Editing a minibinder against an HDOD domain protein

The target is an HDOD domain-containing protein from Gammaproteobacteria. Its binding site is mostly helical, with leucines lying among polar and positively charged side chains.

Target sequence: MERPPSDPHHSRLQEILHLPPLPAVAYQLLREVTSEDVDIRRLTGLIEQDPGLAARIVGIANSAYFARQREIHQVEDAITRVLGLNIVRGLAIGIALSKPFDVSACPEFELSRYWYRAFVSANLANALGPHLELETDLRECLFLAGLVHNLGQLVLVHAFPSRMADVFRQKQANPGESLLTLESQVLAMTEMQAGTLIGKRWKLPRCVTHTIQYRHEPNLAGRYELAVQTVAICSRAAEALYDDPDQAQLQLDDFGDHPSALTQEMLDDIMHKARHNDAQYRALAESIGTQEPPA

Starting sequence of the 76-residue minibinder: DKKEAFKEEIENTVELFKDIVSEAEYNRLEYFAALFDIWVEDPEFDDEDEEEMAELFQEFEDFVDEVEERREERRR

Structure prediction before any mutation:
């Protein structure tokens, strides 16, 4: 396929706007996840409208790490007997949102690391939020916000695989360098810009799009500031745990501007909970990160 | 209406600046243009969207001022 000649005034952001739309099941899942009343029967029904999605979830539930003594054959059993509602909800959303993106042209991208950070951030933010005096609607959005806060990385890797490979190689060579700084230098844009555009195009909740947009500047997020701070803290925790699950520690002072209700004890508690579930989170991340299409 | 007026002003600014700003500055101008395109085409645009749009337009104006200040400083 032949590319048109470069126009020096053509925006790289216009390439992002040409990404394919979400599958219909993804829109339905996103609407239902932001609903307080979603239950096992409703989630099962949504998943079963997409046989490929249903097959992948059943397959993960029967995989070597998760398998029970009896093989299961139905999504409802994957929820009730093996994985639980929140994990299946997260898997369904993650698999569905991944479908528009092809990251295979950038082998330097660690897709398992990406999903580990997504799952850990979602679960930690959901656990931490009730203790931080968030408004109810913001508290209920923390799981989704944590799950998709790095969506812009998928966008950039899909749209600009060679340049993102360069970004990741430079990050490996200089681990202290900010990924956002490297993205700016190599692409003249960041994952926050890319993720915000796609998140708004896909009609993600405002708590989610503000988290993507302002994760590194929560003070600009208006009413969403505390939710954004919460996800940012949990994302930092997830990153530290991925590299060193047994020794990673975070200090309250590491987060210059943090919620006033956050204590060192709370931070230590979420780190402890994350370590307890580390093997599960890694297994989930590898299941999404290395998945082939189901038959 | 206001969202279309804001979009037009942003697009005019992008056209004016496209040959005289850095790639990063140009991409940020286009980012504002793309956001307003999404809002103009949204049949479910609501009052909370309008509040966010006004705040983002202020961010756009501040950014343009910063770009012009940097250009003036380089001339000195």
């Amino acid at each position: 396929m032949e590319r048109p000649p470069s126009d020096p005034h053509h925006s790289r952001l216009q390439e992002i706007l040409h990404l394919p739309p979400l599958p219909a099941v993804a829109y339905q899942l996103l609407r239902e996840v932001t609903s307080e009343d979603v239950d096992i029967r409703r989630l099962t029904g949504l998943i079963e409208q997409d046989p490929g999605l249903a097959a992948r979830i059943v397959g993960i539930a029967n995989s070597a790490y998760f398998a029970r003594q009896r093989e299961i054959h139905q999504v409802e059993d994957a929820i009730t007997r093996v994985l639980g509602l929140n994990i299946v909800r997260g898997l369904a959303i993650g698999i569905a949102l991944s479908k528009p993106f092809d990251v295979s042209a950038c082998p330097e991208f660690e897709l398992s690391r990406y999903w580990y950070r997504a799952f850990v951030s979602a679960n930690l933010a959901n656990a931490l939020g009730p203790h931080l005096e968030l408004e109810t609607d913001l508290r209920e959005c923390l799981f989704l916000a944590g799950l998709v806060h790095n969506l812009g990385q998928l966008v950039l890797v899909h749209a600009f695989p060679s340049r993102m490979a360069d970004v990741f190689r430079q990050k490996q060579a200089n681990p202290g360098e900010s990924l956002l700084t490297l993205e700016s230098q190599v692409l003249a844009m960041t994952e926050m810009q890319a993720g915000t555009l796609i998140g708004k195009r896909w009609k993600l909740p405002r708590c989610v799009t503000h988290t993507i947009q302002y994760r590194h500047e929560p003070n600009l997020a208006g009413r969403y500031e505390l939710a954004v701070q919460t996800v940012a803290i949990c994302s930092r925790a997830a990153e530290a745990l991925y590299d060193d699950p047994d020794q990673a520690q975070l200090q309250l002072d590491d987060f210059g501007d943090h919620p006033s209700a956050l204590t060192q004890e709370m931070l230590d508690d979420i780190m402890h909970k994350a370590r307890h579930n580390d093997a599960q989170y890694r297994a989930l991340a590898e299941s999404i990160g290395t998945q082939e299409p189901p038959a | 209406d206001k969202k279309e007026a804001f979009k037009e002003e942003i697009e005019n600014t992008v056209e004016l600046f496209k040959d005289i700003v850095s790639e990063a500055e140009y991409n940020r101008l286009e980012y504002f243009a793309a956001l307003f395109d999404i809002w103009v085409e949204d049949p479910e645009f609501d009052d909370e969207d309008e509040e966010e749009m006004a705040e983002l337009f202020q961010e756009f104006e501040d950014f343009v001022d910063e770009v012009e200040e940097r250009r003036e400083e380089r001339r000195r």

All structures and binding effects here are computed rather than measured, so read them as predictions. Each mutant edits the working design, meaning the best binder so far, and is compared with it.

In the starting binder, E23→I/L35→I/I38→R is predicted to reduce binding sharply. Originally, binder E23 forms a salt bridge with target R12, while binder L35 and I38 rest against the target's L197, K200 and R201. The mutant cannot be placed reliably, so its contacts are unknown. An arginine beside two positive side chains could be repelled, but the other edits may share the blame.

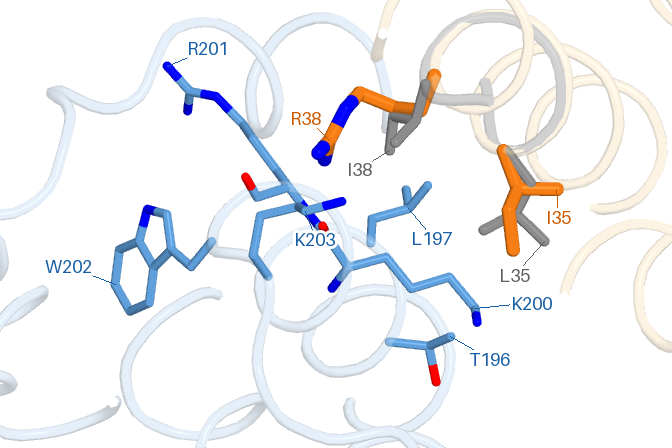
I38→R and L35→I on the earlier pose near target L197, K200 and R201, with old side chains gray, new ones orange and target residues blue. These views use one predicted model apiece and draw its polar contacts as dashes; the description keeps to bonds found in a majority of the models.

For the Y26→Q/L35→F/E44→Q mutant, we'd expect binding to be much weaker than the working design's. Binder Y26 had leaned on target H9 and S11, and binder E44 had only grazed target K203. Again no dependable pose emerges. Phenylalanine may be too bulky for the leucine's place against target L197 and K200, though that is only a guess.

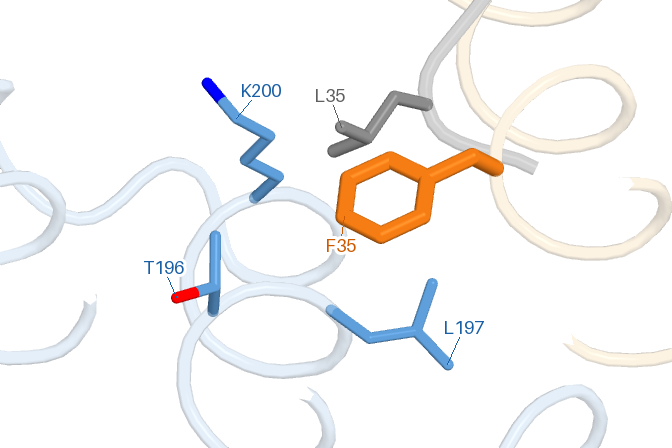
L35→F beside target T196, L197 and K200.

Next comes N27→Q/E48→R, and the result is a looser binder in the model. Binder N27 had hydrogen-bonded to the backbone of target A188, where the longer glutamine merely touches. Binder E48 had formed a salt bridge with target R206 and a hydrogen bond with target Y224. Arginine loses both and sits near the like charge of target R223. Either edit could account for the decline.

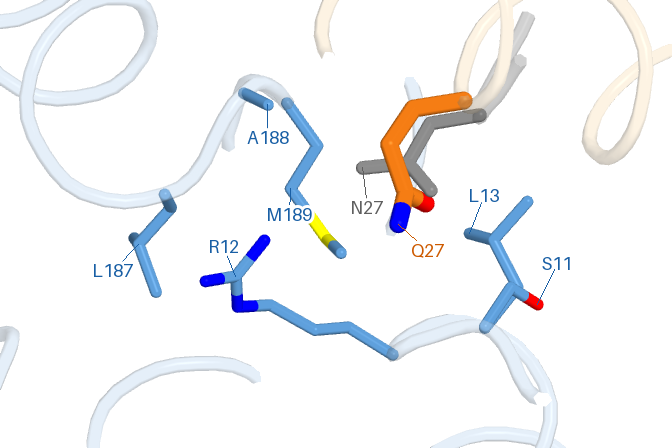
N27→Q near target L187, A188 and M189.

Predicted binding under E30→M is essentially preserved. The glutamate, on the binder's second helix, lay against target S11, whereas methionine just brushes target L13 and Q14. A backbone hydrogen bond from binder K18 to target H9 also disappears. The exchange seems to gain as little as it costs, and the edit is not kept.

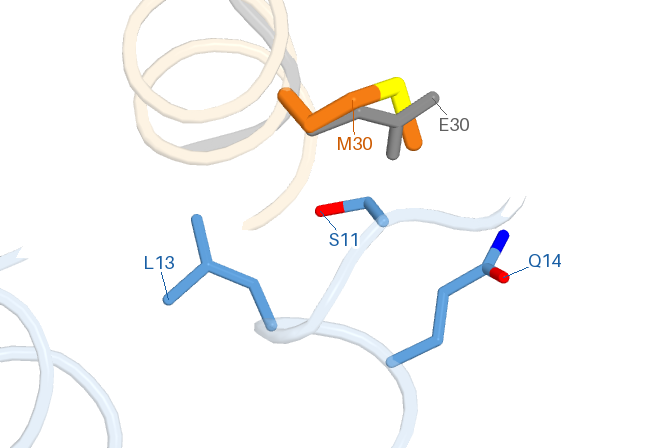
E30→M beside target S11, L13 and Q14.

In this binder, A24→L/I38→Y/D42→E reduces modelled binding. Binder position 24 still touches target A188, and position 42 keeps its salt bridge with target K203. The clearest local change is at binder position 38, where isoleucine met target K200 and R201 but tyrosine meets only K200. The ring may fit poorly there, although its effect is not isolated.

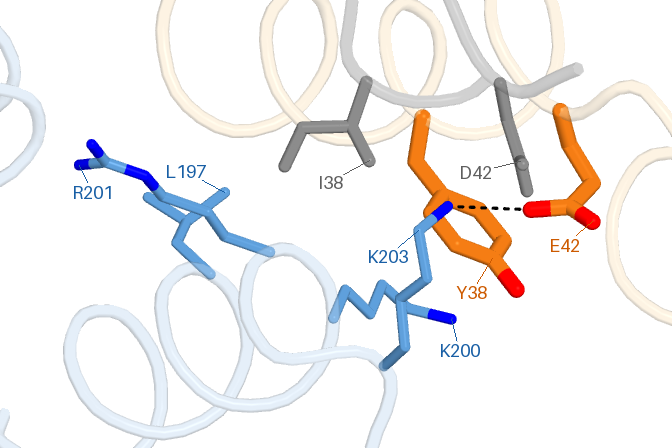
I38→Y and D42→E near target K200, R201 and K203.

For E30→L/Y31→F, we'd expect binding to be stronger than the working design's. Binder L30 trades target S11 for target L13, making a nonpolar contact that methionine only approached. Binder F31 keeps the tyrosine's contacts with target Q193, T196 and L197, so the hydroxyl appears dispensable. Elsewhere, binder E52 gains a salt bridge with target R206, and binder E59 settles against target Y214. A better hydrophobic match is a plausible explanation, and the two edits enter the working design together.

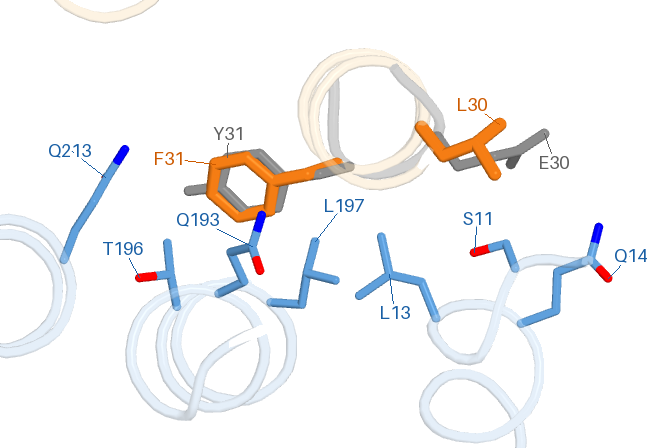
E30→L and Y31→F among target L13, Q193, T196 and L197.

The F31→A/D46→Y/E52→Q mutant is computed to be a far looser binder. Alanine removes the ring that lay against target Q193, T196 and L197. The other edits remove two negative charges, both paired with target R206 and one also with target K200. With so much taken away and no trustworthy pose, the loss cannot be divided among the edits.

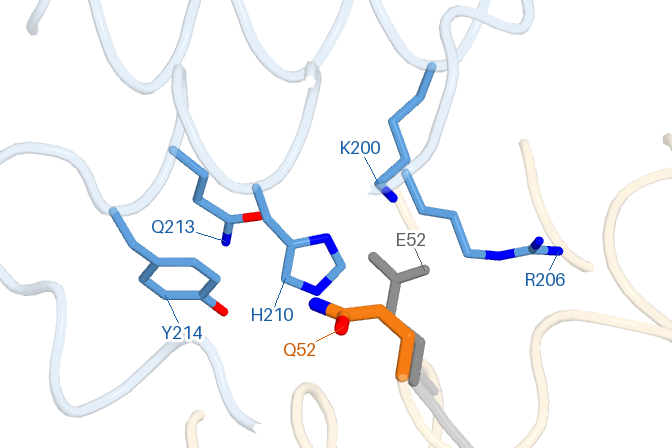
E52→Q on the earlier pose near target K200, R206 and H210.

Binding under N27→S/D49→E is predicted to be impaired. Serine keeps the hydrogen bond to the backbone of target A188, and glutamate keeps the salt bridge with target R206. Binder E23 slips away from target A188, but otherwise the contacts offer little to explain the result.

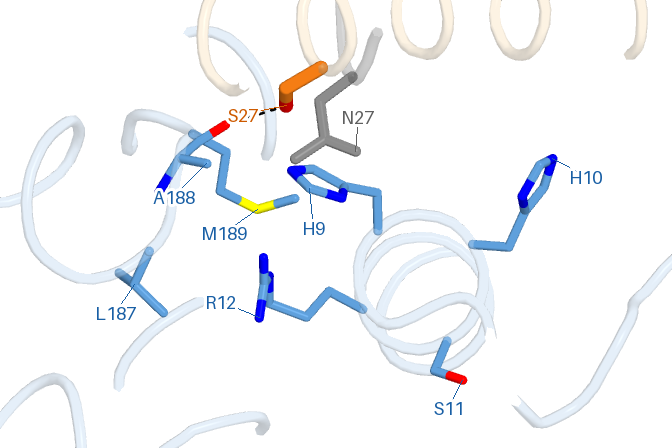
N27→S near target R12, A188 and M189.

On its own, E44→K reduces predicted binding. In the current working design, this binder loop glutamate forms a salt bridge with target K203, which the new lysine hardly reaches. The reversal probably hurts because it replaces an attraction with a positive charge facing an already positive surface.

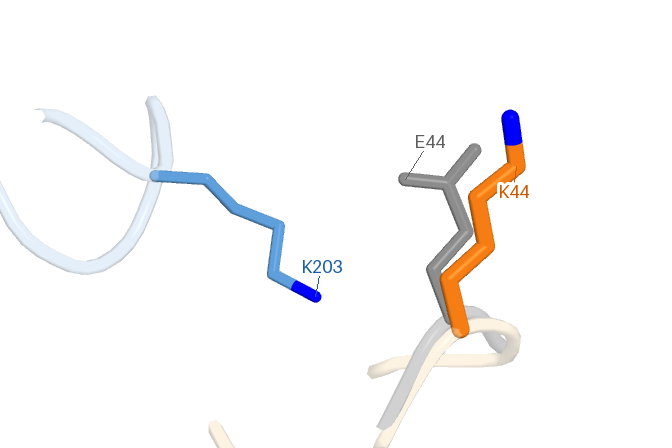
E44→K beside target K203, with the old binder laid onto the new pose.

For E23→D, we'd expect binding on par with the working design's. The shorter aspartate gives up the salt bridge to target R12 and the contact with target A188, and hydrogen-bonds to target H9 instead. Binder N27 meanwhile picks up contacts with target M189 and Q193. Gains and losses apparently balance, and the working design retains E23.

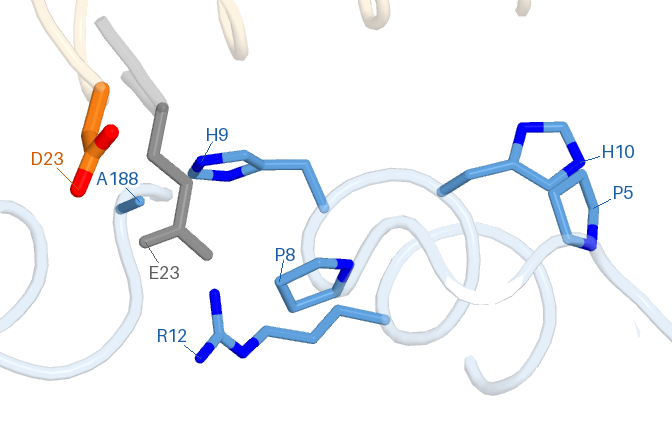
E23→D near target H9, R12 and A188.

With A34→L under evaluation, the model gives a tighter binder. Alanine at this position on the binder's second helix touched only target L197. Leucine keeps that contact and extends to target L13, Q14 and L17, bridging two stretches of the target that lie far apart in sequence. Binder L30 also gains contact with target Q14, and binder Y26 with target S11. The larger side chain most likely buries nonpolar surface that alanine left uncovered. The edit is carried forward.

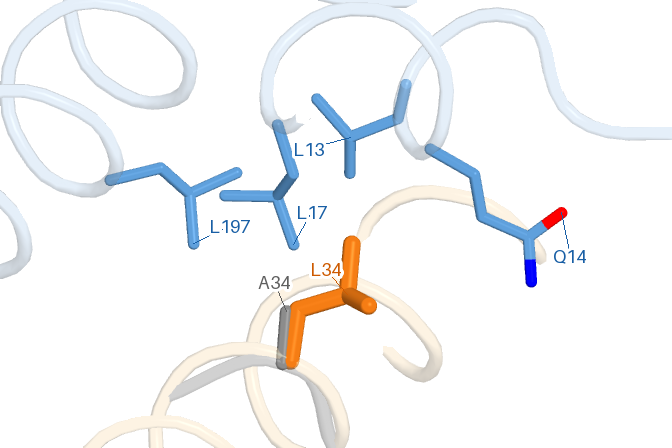
A34→L among target L13, Q14, L17 and L197.

Modelled binding under F31→H/E59→D is severely impaired, and no reliable pose is found. Histidine puts a more polar ring where phenylalanine met target Q193, T196 and L197. Aspartate shortens a side chain that both touched and hydrogen-bonded to target Y214. Each edit roughly preserves shape or charge, yet either could spoil a close fit.

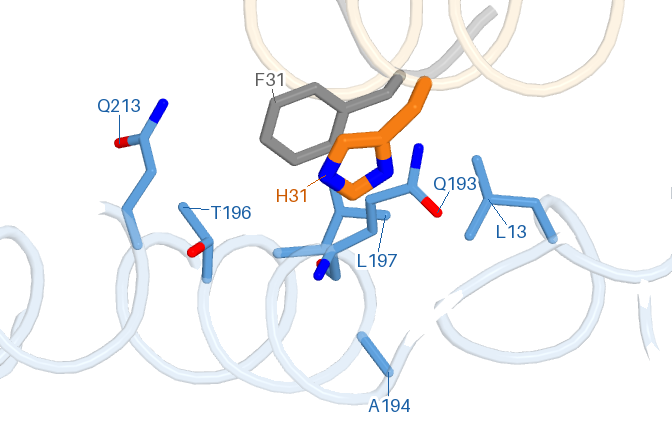
F31→H on the earlier pose near target Q193, T196 and L197.

In this binder, E52→Q alone greatly reduces predicted binding. The glutamate, on the binder's third helix, formed salt bridges with target K200 and R206. Glutamine is nearly the same size, still rests on target H210 and hydrogen-bonds to target K200, but it forms neither bridge. This points to the charge as the valuable feature, and suggests that the same edit contributed to the large loss in the earlier triple mutant.

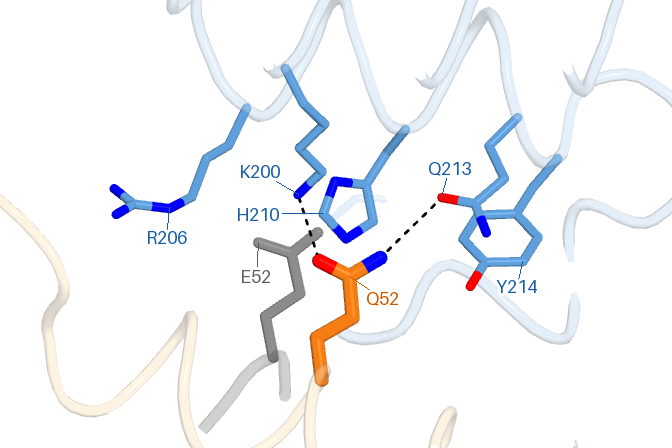
E52→Q beside target K200, R206 and H210.

For R28→N/I38→L/L56→N, we'd expect stronger binding than the working design's. Binder R28 and L56 had scarcely met the target, whereas the asparagines hydrogen-bond to target Q193 and Q213, respectively. Amides pair well because each can both donate and accept a hydrogen bond. Binder L38 keeps its contacts with target K200 and R201 and adds target L197, which binder L35 now leaves. Any of the three edits may contribute, and all join the working design.

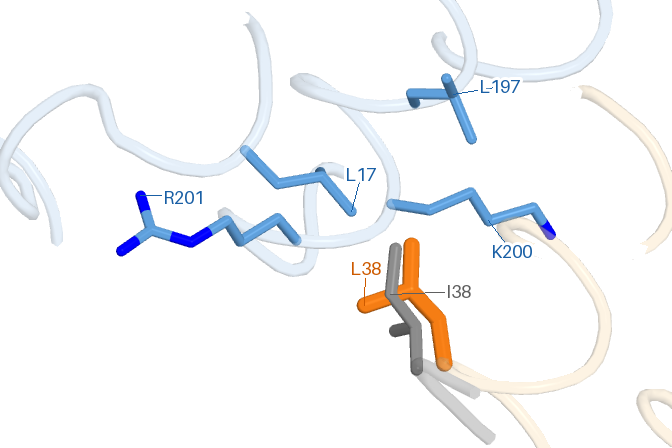
I38→L among target L17, L197, K200 and R201.

The M53→R/Q58→P mutant is predicted to be a much looser binder. Neither original residue holds a lasting contact with the target, and the mutant has no dependable pose. Both sit in the binder's third helix, so the damage may be to its fold: proline interrupts a helix's backbone hydrogen bonds, and arginine may disturb packing that methionine supplied.

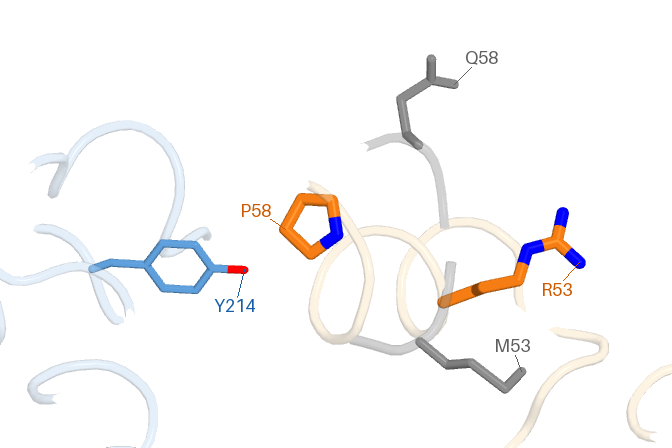
M53→R and Q58→P on the earlier pose, with target Y214.

Computed binding under E44→D/Q58→P is heavily impaired. Aspartate makes a salt bridge with target K203, which the glutamate only skims in this working design, and binder position 58 stays clear of the target. Other contacts shift both ways and do not explain so large a drop. Since both mutants containing this proline fare badly, a disrupted helix is the likelier cause.

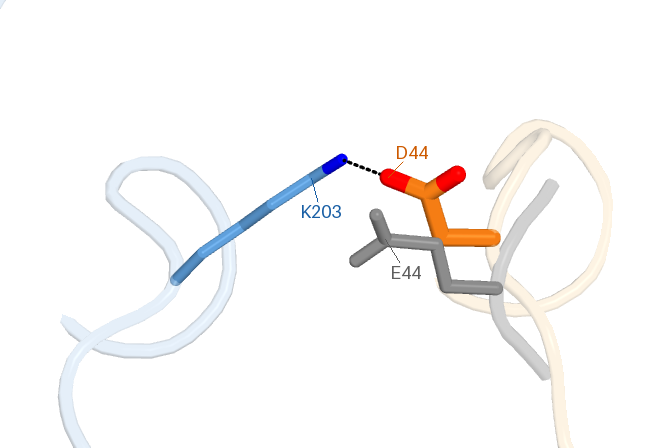
E44→D beside target K203.

The best design overall carries R28→N/E30→L/Y31→F/A34→L/I38→L/L56→N. It is predicted to bind far better than the starting binder, and its interface is modelled with confidence.

Final sequence: DKKEAFKEEIENTVELFKDIVSEAEYNNLLFFALLFDLWVEDPEFDDEDEEEMAENFQEFEDFVDEVEERREERRR

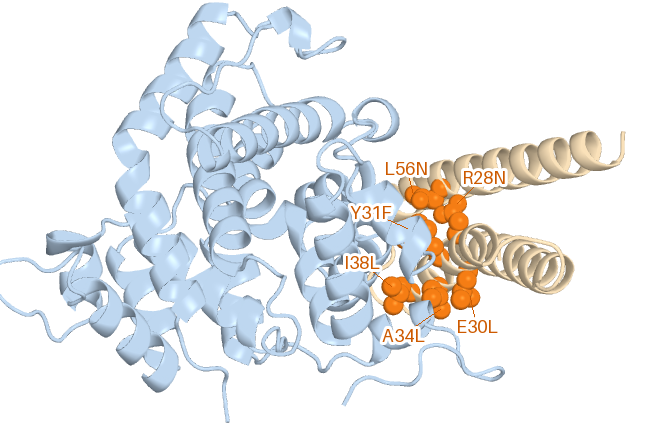
The whole final complex, with the target pale blue, the binder pale orange and the side chains that differ from the start as orange spheres.

Against this target, the predictions favor a nonpolar face on the binder's second helix. Binder L30, F31, L34, L35 and L38 cover the target's L13, L17 and L197 and their neighbors. Leucine at binder position 34 has the most direct support, since it improves predicted binding by itself, while the other gains come in groups.

They also favor acidic side chains along the binder's following loop and third helix. Binder D42, D46, E48, D49 and E52 face the target's K200, K203, R206 and R223, with the strongest evidence for the charge on E52. Around these two regions, binder N27, N28, N56 and E59 supply hydrogen bonds to target A188, Q193, Q213 and Y214, respectively, and binder position 23 accepts either acid.

The predictions argue against neutralizing binder position 52 or making position 44 positive. Less directly, because these edits come in combinations, they disfavor arginine at binder position 38 or 48, aromatic rings at 35 or 38, alanine or histidine at 31, and proline within the third helix.